# Charge, rings and exposed backbone: binding an SDR oxidoreductase

How does a small helical protein recognize a surface that mixes charged side chains, aromatic rings and glycine-rich loops? Any polar group it covers gives up water and needs a replacement partner, while the nonpolar patches call for a close fit. Here the surface belongs to an SDR family oxidoreductase from Halosegnis longus, and the binder is a 93-residue miniprotein.

Target sequence: MLAAVHSHMTRTLLLAGAGERIGAGVARRFGAAGWQVALVSRSGAEELADDLDPAVSIRGDITDEDEVNRAVAETREAFGSVDCLVCNASGGGGNSIESADAATLERLWRVRTLGTFHLVQACLDDLRDGGTVLVSGTTYASEPAPEQVEWASAAPATRGLSRTLDAAVEGVQVTYVEIATAVRPPDSDFPGAVGSDDLADRYLELAEASGAVPTRVRLDTQ

Starting binder: GEEEKEIKKLVKIAVELAKLAKKDGDGRHNDIKLFEKINKKLMKKAKKLYGKDIDIDSQEGQIKLQKILFKRFDVSEEDQENTIKAIKLMFKR

Modelled complex:
């Protein structure tokens, strides 16, 4: 019986949205903690991957199911099973109803909600074995934002998907990470924001938690 | 003097926040919220020294005063453009 023996296993992070402030911080923090890091982005994250060891950069549009399947297959080939999936891809936009447009609303939903669905579904067999999914989000998932109609419709949709997936998939934790503060790069020190490295610490804590994690966590530091 | 040094510091912070808001989709609303706080303080202090007749409660007035600051502190054209865009986003709410 080996119940008292703890083993160290090399874990694999798959991170979608690696070229963003939050994504770069998460990638670096997991790498520093000994994780293997696969970075998925539309434009590539080769410079970031070069700074990490071991890491790979994979180009892929998460709104395209086939591209997601290829990115996950490439991750498995490089590093094996995915232990943590971070869904951090995003788009811009945000207008009041008078200026909002349907194309922006649809695009934000596709990137945030559909993309998360594709990634979780593609990683499902890997994640069922105690895996973690962290979905980067915004306060618009829980608070109305009349001046951000497109974004404020996509955020609750992604939160709802996250809750449902957490309930639907035995053995996996799916947490919506509600970021309620400005995030500054590590080389900036302006007040009223949290460092991307400090935010990334919270992502790693959630990924390495040995107990139950809520389906929603609000990150807002002073 | 001392007030000009503080204004220069606030300009640097506002420019940096505007740059971040341009590049980061999900963090953009939080960047704009903080930009609004910083820019409000900047406009009050800068009005006293450089633009006593400027209406800092309007978008057009704030852009006018910012252009004075851009020239005084040698803000790059790219940073000027980002900052003007952030002001417009701020007034768009």
């Amino acid at each position: 019986m080996l119940a008292a023996v703890h083993s160290h296993m090399t874990r694999t992070l798959l991170l979608a949205g690696a070229g963003e402030r939050i994504g770069a911080g998460v990638a670096r923090r997991f790498g520093a903690a000994g994780w293997q890091v696969a970075l998925v982005s539309r434009s590539g994250a080769e410079e970031l991957a070069d700074d990490l060891d071991p890491a790979v950069s994979i180009r892929g549009d998460i709104t395209d199911e086939d591209e997601v399947n290829r990115a996950v297959a490439e991750t498995r080939e490089a590093f094996g099973s995915v232990d943590c999936l971070v869904c951090n891809a995003s788009g811009g936009g945000g207008n009041s109803i008078e200026s909002a447009d349907a194309a922006t609303l649809e695009r934000l939903w596709r990137v945030r909600t559909l993309g998360t669905f594709h990634l979780v579904q593609a990683c499902l067999d890997d994640l069922r074995d105690g895996g973690t999914v962290l979905v980067s989000g915004t306060t618009y998932a829980s608070e109305p934002a009349p001046e951000q109609v497109e974004w404020a419709s996509a955020a609750p949709a992604t939160r709802g998907l996250s809750r449902t997936l957490d309930a639907a998939v035995e053995g996996v934790q799916v947490t919506y990470v509600e970021i309620a503060t400005a995030v500054r790069p590590p080389d900036s020190d302006f007040p009223g924001a949290v460092g991307s490295d400090d935010l990334a610490d919270r992502y790693l804590e959630l990924a390495e938690a040995s107990g139950a994690v809520p389906t929603r966590v609000r990150l807002d530091t002073q | 003097g001392e007030e000009e040094k503080e204004i220069k510091k606030l300009v640097k912070i506002a420019v940096e926040l505007a740059k971040l808001a341009k590049k980061d989709g999900d963090g953009r609303h939080n960047d704009i919220k903080l930009f609004e706080k910083i820019n409000k303080k900047l406009m009050k202090k800068a009005k006293k020294l450089y633009g006593k007749d400027i209406d800092i409660d309007s978008q057009e007035g704030q852009i006018k005063l910012q252009k004075i600051l851009f020239k005084r502190f040698d803000v790059s054209e790219e940073d000027q453009e980002n900052t003007i865009k952030a002001i417009k986003l701020m007034f768009k709410r």

All structures and outcomes here are computed, and none comes from an experiment. Each candidate carries script-chosen swaps and is compared with the template, the best design so far. Swap positions always refer to the binder.

At the start, binder helix 1 lays I13, E16, L17 and L20 against target F190. From helix 2, D26 and D31 form salt bridges with target R112 and R21, respectively, while N30 hydrogen-bonds to the backbone of target I179 and T181.

## Candidate 1

L to P at position 20, with R to I at position 28, reduces predicted binding. L20 rests on target R21, P185 and F190, whereas R28 only grazes target G93. The variant has no reliable pose, perhaps because proline distorts helix 1.

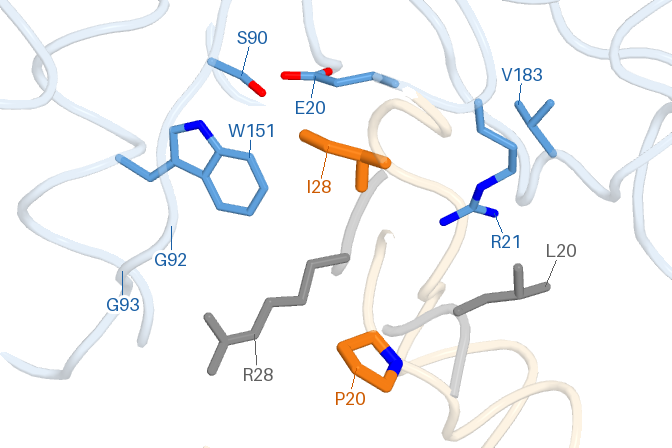
L to P at 20 and R to I at 28, overlaid on the earlier pose near target R21, G93 and W151, with old side chains gray, new ones orange and target residues blue. In every panel, a dashed line is a polar contact in that particular model; the text counts only contacts that most of the models share.

## Candidate 2

H to Y at position 29 and D to A at position 31 come out behind in the prediction. H29 hydrogen-bonds to target T138 and leans on Y140, and alanine cannot keep D31's salt bridge. With no dependable pose, the cause stays open.

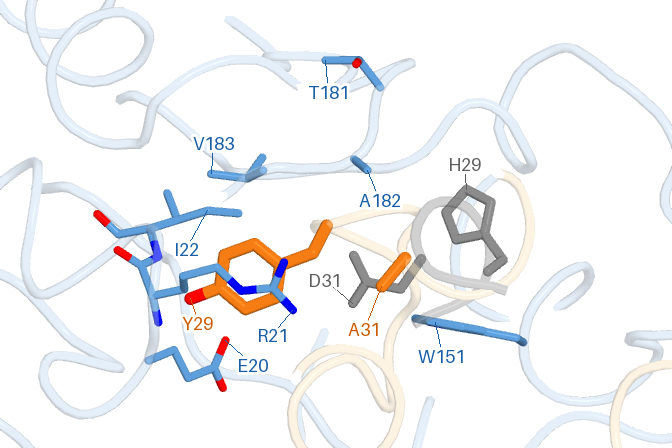
H to Y at 29 and D to A at 31, overlaid on the earlier pose near target R21, W151 and A182.

## Candidate 3

E to R at position 16, N to Q at position 30 and R to N at position 93 underperform in silico. E16 hydrogen-bonds to target S188, while R93 only brushes the target. Longer glutamine may misplace the amide that N30 offers to the backbone, but the pose is too uncertain to tell.

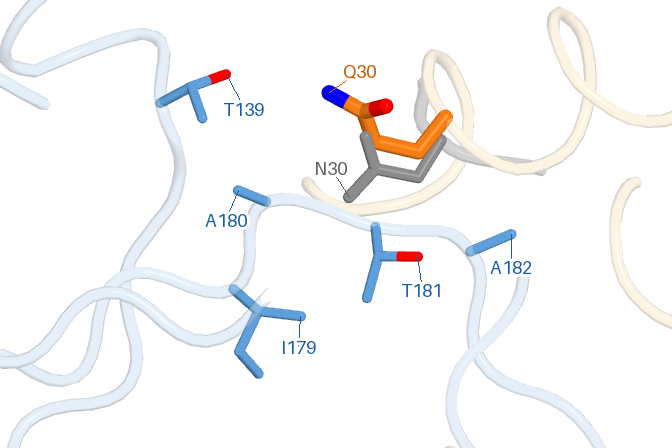
N to Q at 30, beside target I179, T181 and A182.

## Candidate 4

D to N at positions 26 and 31 is predicted to weaken binding. The amides keep aspartate's shape but lack the charge that pairs with target R112 and R21. Losing both salt bridges may explain why no convincing pose emerges.

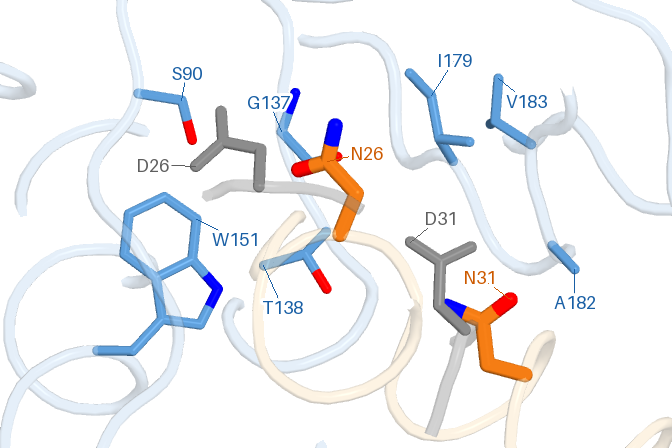
D to N at 26 and 31, among target S90, T138 and A182.

## Candidate 5

With D to F at position 26 and D to Y at position 31, predicted binding is greatly improved. F26 trades its salt bridge for packing against target N88, S90, R112, S136 and G137. Y31 hydrogen-bonds to target R21 and the V183 backbone while covering A182 and V183. Binder R28 also reaches the target's G94 backbone and Q148.

The charges are evidently replaceable, plausibly because the rings bury more surface, though neither swap can be credited alone. This becomes the template.

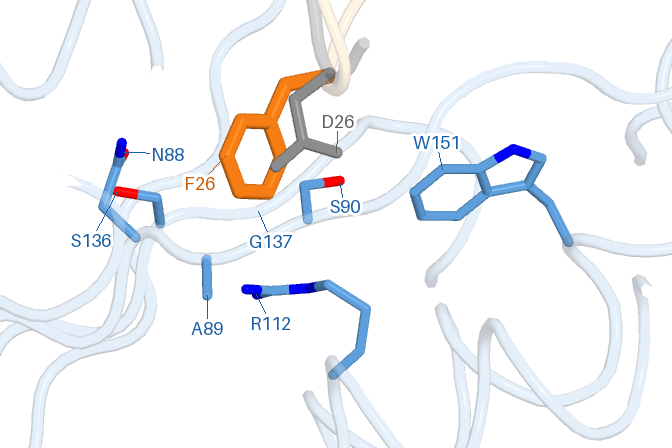
D to F at 26, among target N88, S90, R112 and G137.

## Candidate 6

G to Q at position 27 and K to N at position 85 leave predicted binding essentially unchanged. Q27 adds hydrogen bonds to the backbone of target T181 and V183, while position 85 stays off the interface. Losses elsewhere, including L20's contact with target R21, may offset the gain. Neither swap is kept.

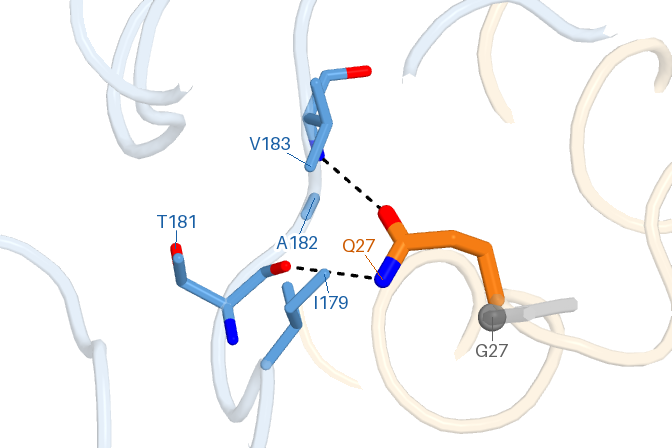
G to Q at 27, beside target T181 and V183.

## Candidate 7

F to D at position 26 and N to F at position 30 are predicted to be deleterious. The restored aspartate now pairs with target R21, and Y31 loses its hydrogen bond to that arginine. F30 packs against target T139 and A180 through A182, but cannot make asparagine's hydrogen bonds, possibly leaving covered backbone without a partner.

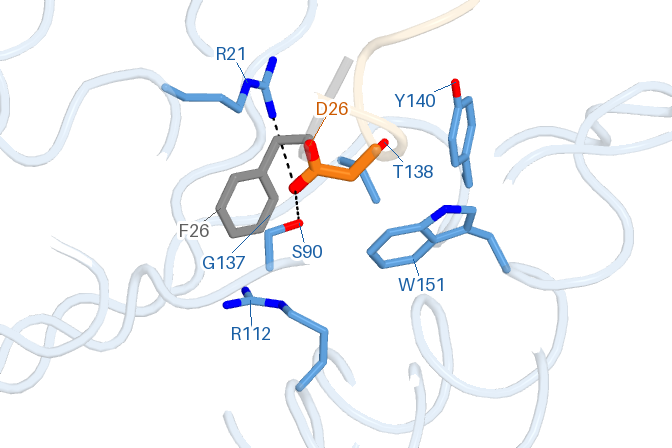
F to D at 26, near target R21, S90 and W151.

## Candidate 8

K to R at position 23 and R to M at position 28 fall far behind in the prediction. Position 23 makes no lasting contact either way. M28 loses the hydrogen bond to target G94 and scarcely reaches Q148, and E16 lets go of target S188. Arginine's hydrogen-bond donors probably suit the exposed carbonyls of this glycine loop.

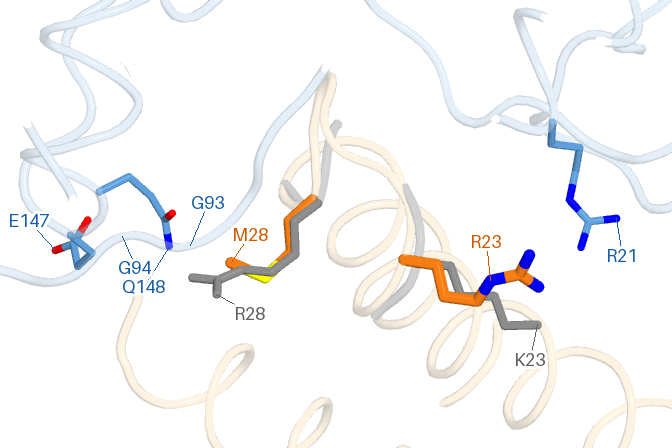
R to M at 28 and K to R at 23, with target R21, G94 and Q148.

## Candidate 9

L to N at position 20 and G to P at position 25 sharply reduce predicted binding. N20 gains a hydrogen bond to target R21 and still meets F190, but no longer packs on P185. P25 exchanges glycine's backbone bond to target S90 for contact with G92. Lost nonpolar cover at position 20 is one plausible cost.

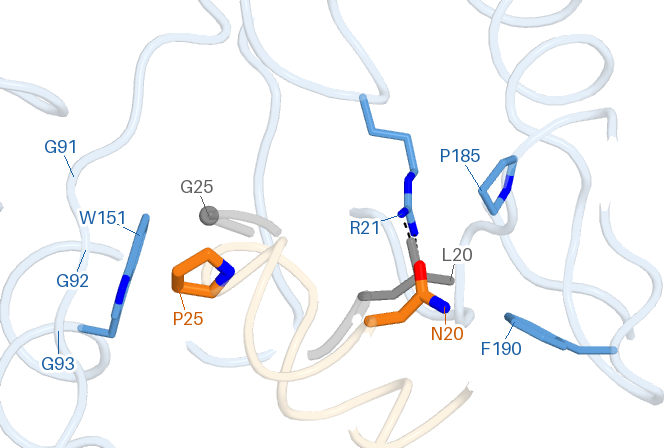
L to N at 20 and G to P at 25, near target G92, P185 and F190.

## Candidate 10

R to P at position 28 and Y to F at position 31 underperform badly in silico. The swaps remove the groups that bond to target G94, R21 and V183, and proline may also strain helix 2. No credible pose remains to separate these effects.

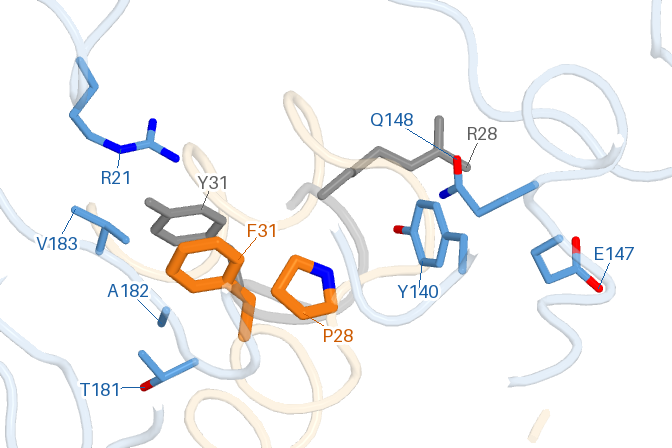
R to P at 28 and Y to F at 31, near target R21, Q148 and V183.

## Candidate 11

F to A at position 26 and R to Y at position 93 are predicted to be neutral. The binder shifts, so that A26 meets target R21 and W151 and its backbone bonds to T138. Y93 adds a hydrogen bond to target E147. The ring at 26 thus seems dispensable in this altered pose, but the template stays.

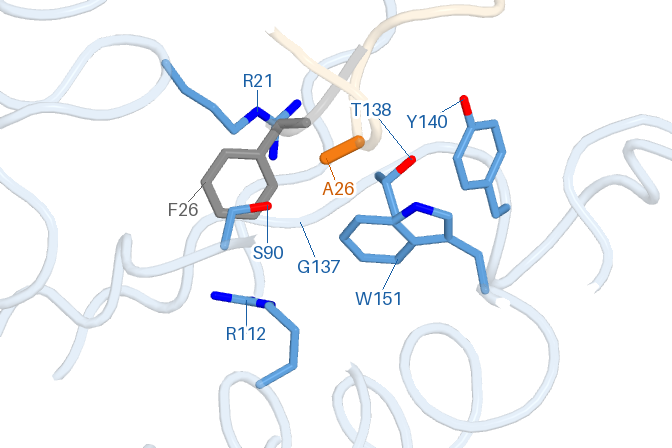
F to A at 26, near target R21, T138 and W151.

## Candidate 12

G to P at position 25 and G to Q at position 27 come out ahead in the prediction. P25 lies against target G92, and its backbone bonds to Y140. Q27 again engages the backbone of target T181 and V183. Proline often suits the start of a helix, and replacing both glycines may steady this segment.

Both swaps enter the template. Neither led to a gain with its earlier partner, so they may cooperate, or those partners may have masked a benefit. The result also casts suspicion on N20 in candidate 9.

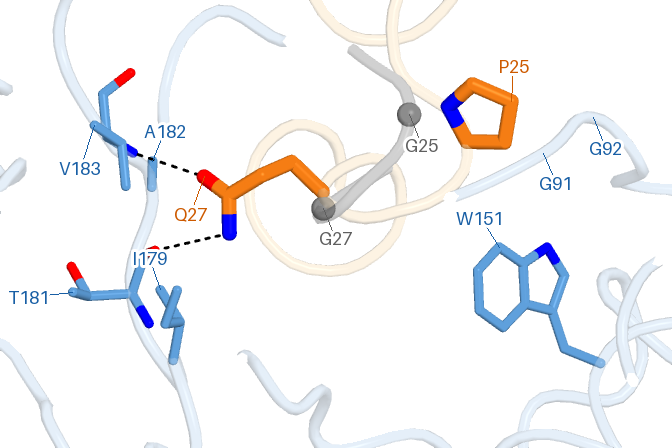
G to P at 25 and G to Q at 27, with the old binder overlaid on the new pose near target G92, T181 and V183.

## Candidate 13

L to P at position 34 and R to E at position 93 are predicted to weaken binding severely, and the pose becomes unreliable. L34 covers target F190 and G192, and proline could disrupt both that packing and helix 2. E93 may also repel nearby target E147.

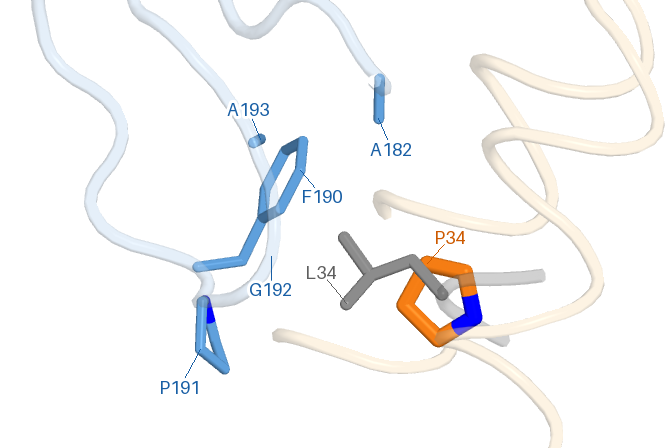
L to P at 34, beside target F190 and G192.

## Candidate 14

F to M at position 26, R to H at position 28 and N to L at position 30 greatly reduce predicted binding. M26 keeps much of the ring's packing, against target G137, T138 and W151. H28 bonds to target Y140 and Q148, which R28 only skims in this template. L30, however, forfeits the hydrogen bonds to target I179 and T181, a likely cost, as in candidate 7.

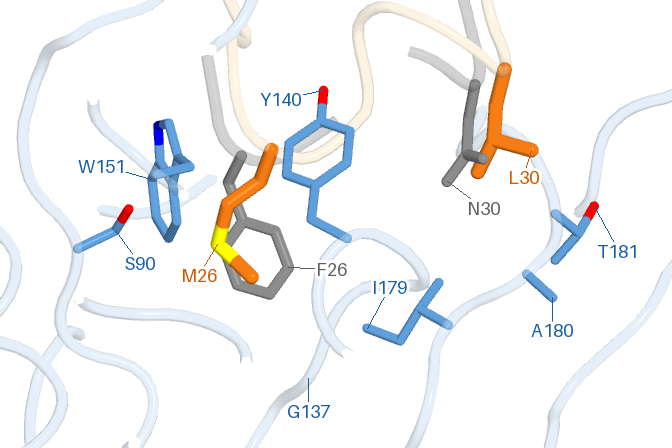
F to M at 26 and N to L at 30, among target G137, W151, I179 and T181.

## Candidate 15

A to L at position 14, H to L at position 29 and Q to M at position 66 outperform the template in silico. Like histidine, L29 packs on target Y140 and bonds to it through the binder backbone. Positions 14 and 66, in helices 1 and 3, have no stable target contact. The contacts do not explain the gain, although greasier side chains might pack better within the binder or against the tyrosine. All three are carried forward.

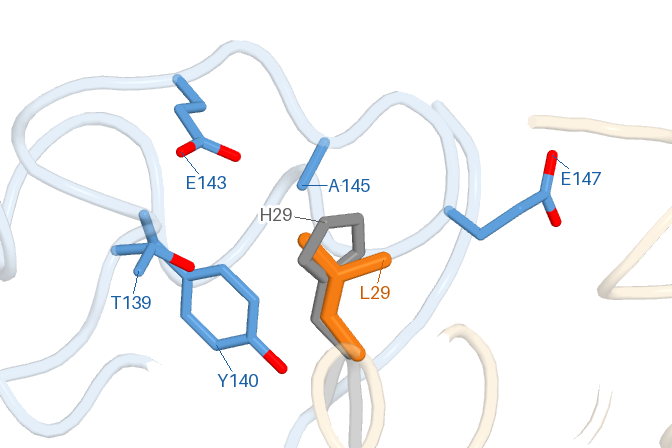
H to L at 29, beside target Y140 and E143.

## Candidate 16

After Q to L at position 27 and K to E at position 92, predicted binding is about the same. L27 exchanges backbone hydrogen bonds for packing against target I22, I179 and V183, apparently an even trade. E92 largely loses lysine's contact with target E147. The template is retained.

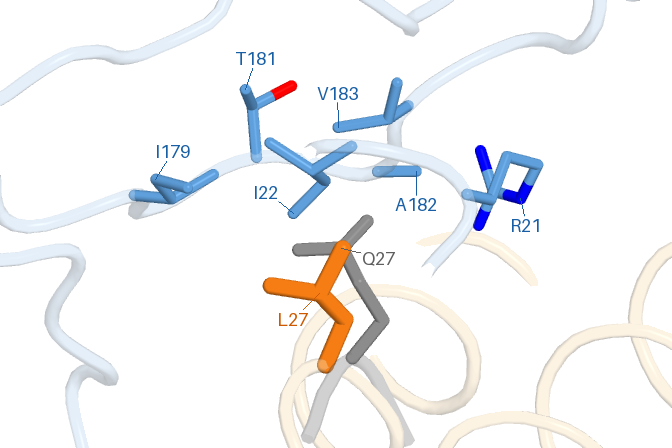
Q to L at 27, among target I22, I179 and V183.

## Candidate 17

F to S at position 26, Q to W at position 27 and R to L at position 28 are predicted to be strongly deleterious. S26 bonds to the backbone of target G91 and still touches W151, but covers much less. W27 replaces hydrogen bonds with packing on target I22, T138 and I179, and L28 loses the bond to target G94. Since A26 and L27 were tolerated, tryptophan's bulk or the missing arginine may matter most.

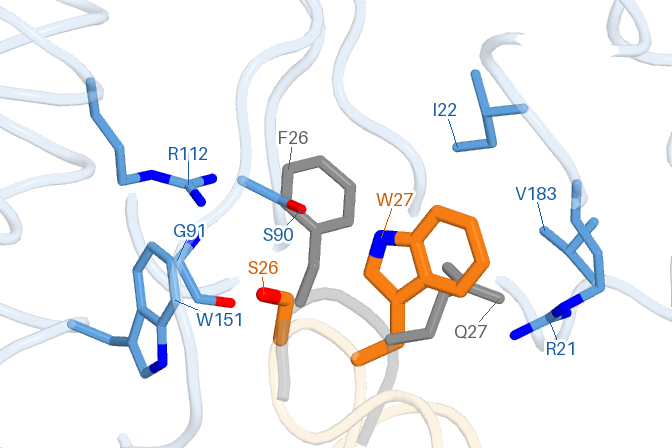
F to S at 26 and Q to W at 27, near target I22, G91 and W151.

## What the target asks of a binder

The best design is candidate 15, which combines the swaps of candidates 5, 12 and 15. It comes out far ahead of the start in the prediction, with a confidently modelled interface.

Final binder: GEEEKEIKKLVKILVELAKLAKKDPFQRLNYIKLFEKINKKLMKKAKKLYGKDIDIDSQEGQIKLMKILFKRFDVSEEDQENTIKAIKLMFKR

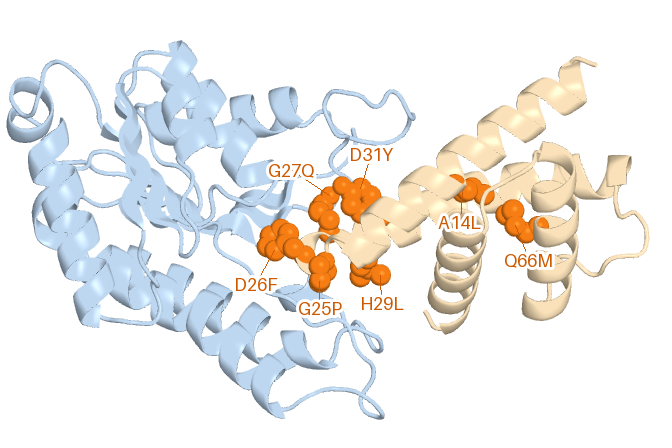
The final complex, with the target pale blue, the binder pale orange and side chains that differ from the start as orange spheres.

The predictions favor nonpolar cover for target F190, supplied by binder I13, L17, L20 and L34, with E16 bonding to target S188 alongside. Helix 2 carries most of the remaining interface. It works best with proline at 25 against the glycine loop, phenylalanine at 26 against target I22, G137 and W151, and leucine at 29 on target Y140. Position 27 accepts glutamine or leucine, and 26 tolerates alanine in a shifted pose.

The favored polar groups reach the target's backbone: R28 to G94, N30 to I179 and T181, and Y31 to V183, as well as to the R21 side chain. Salt bridges from binder D24 to target R21 and from K33 to target E143 complete the modelled site, though neither position was varied.

The predictions argue against proline at 20, 28 or 34, replacing R28 or N30, removing the hydroxyl of Y31, and simply neutralizing the original aspartates. Because every swap came with others, these preferences are inferences from combinations.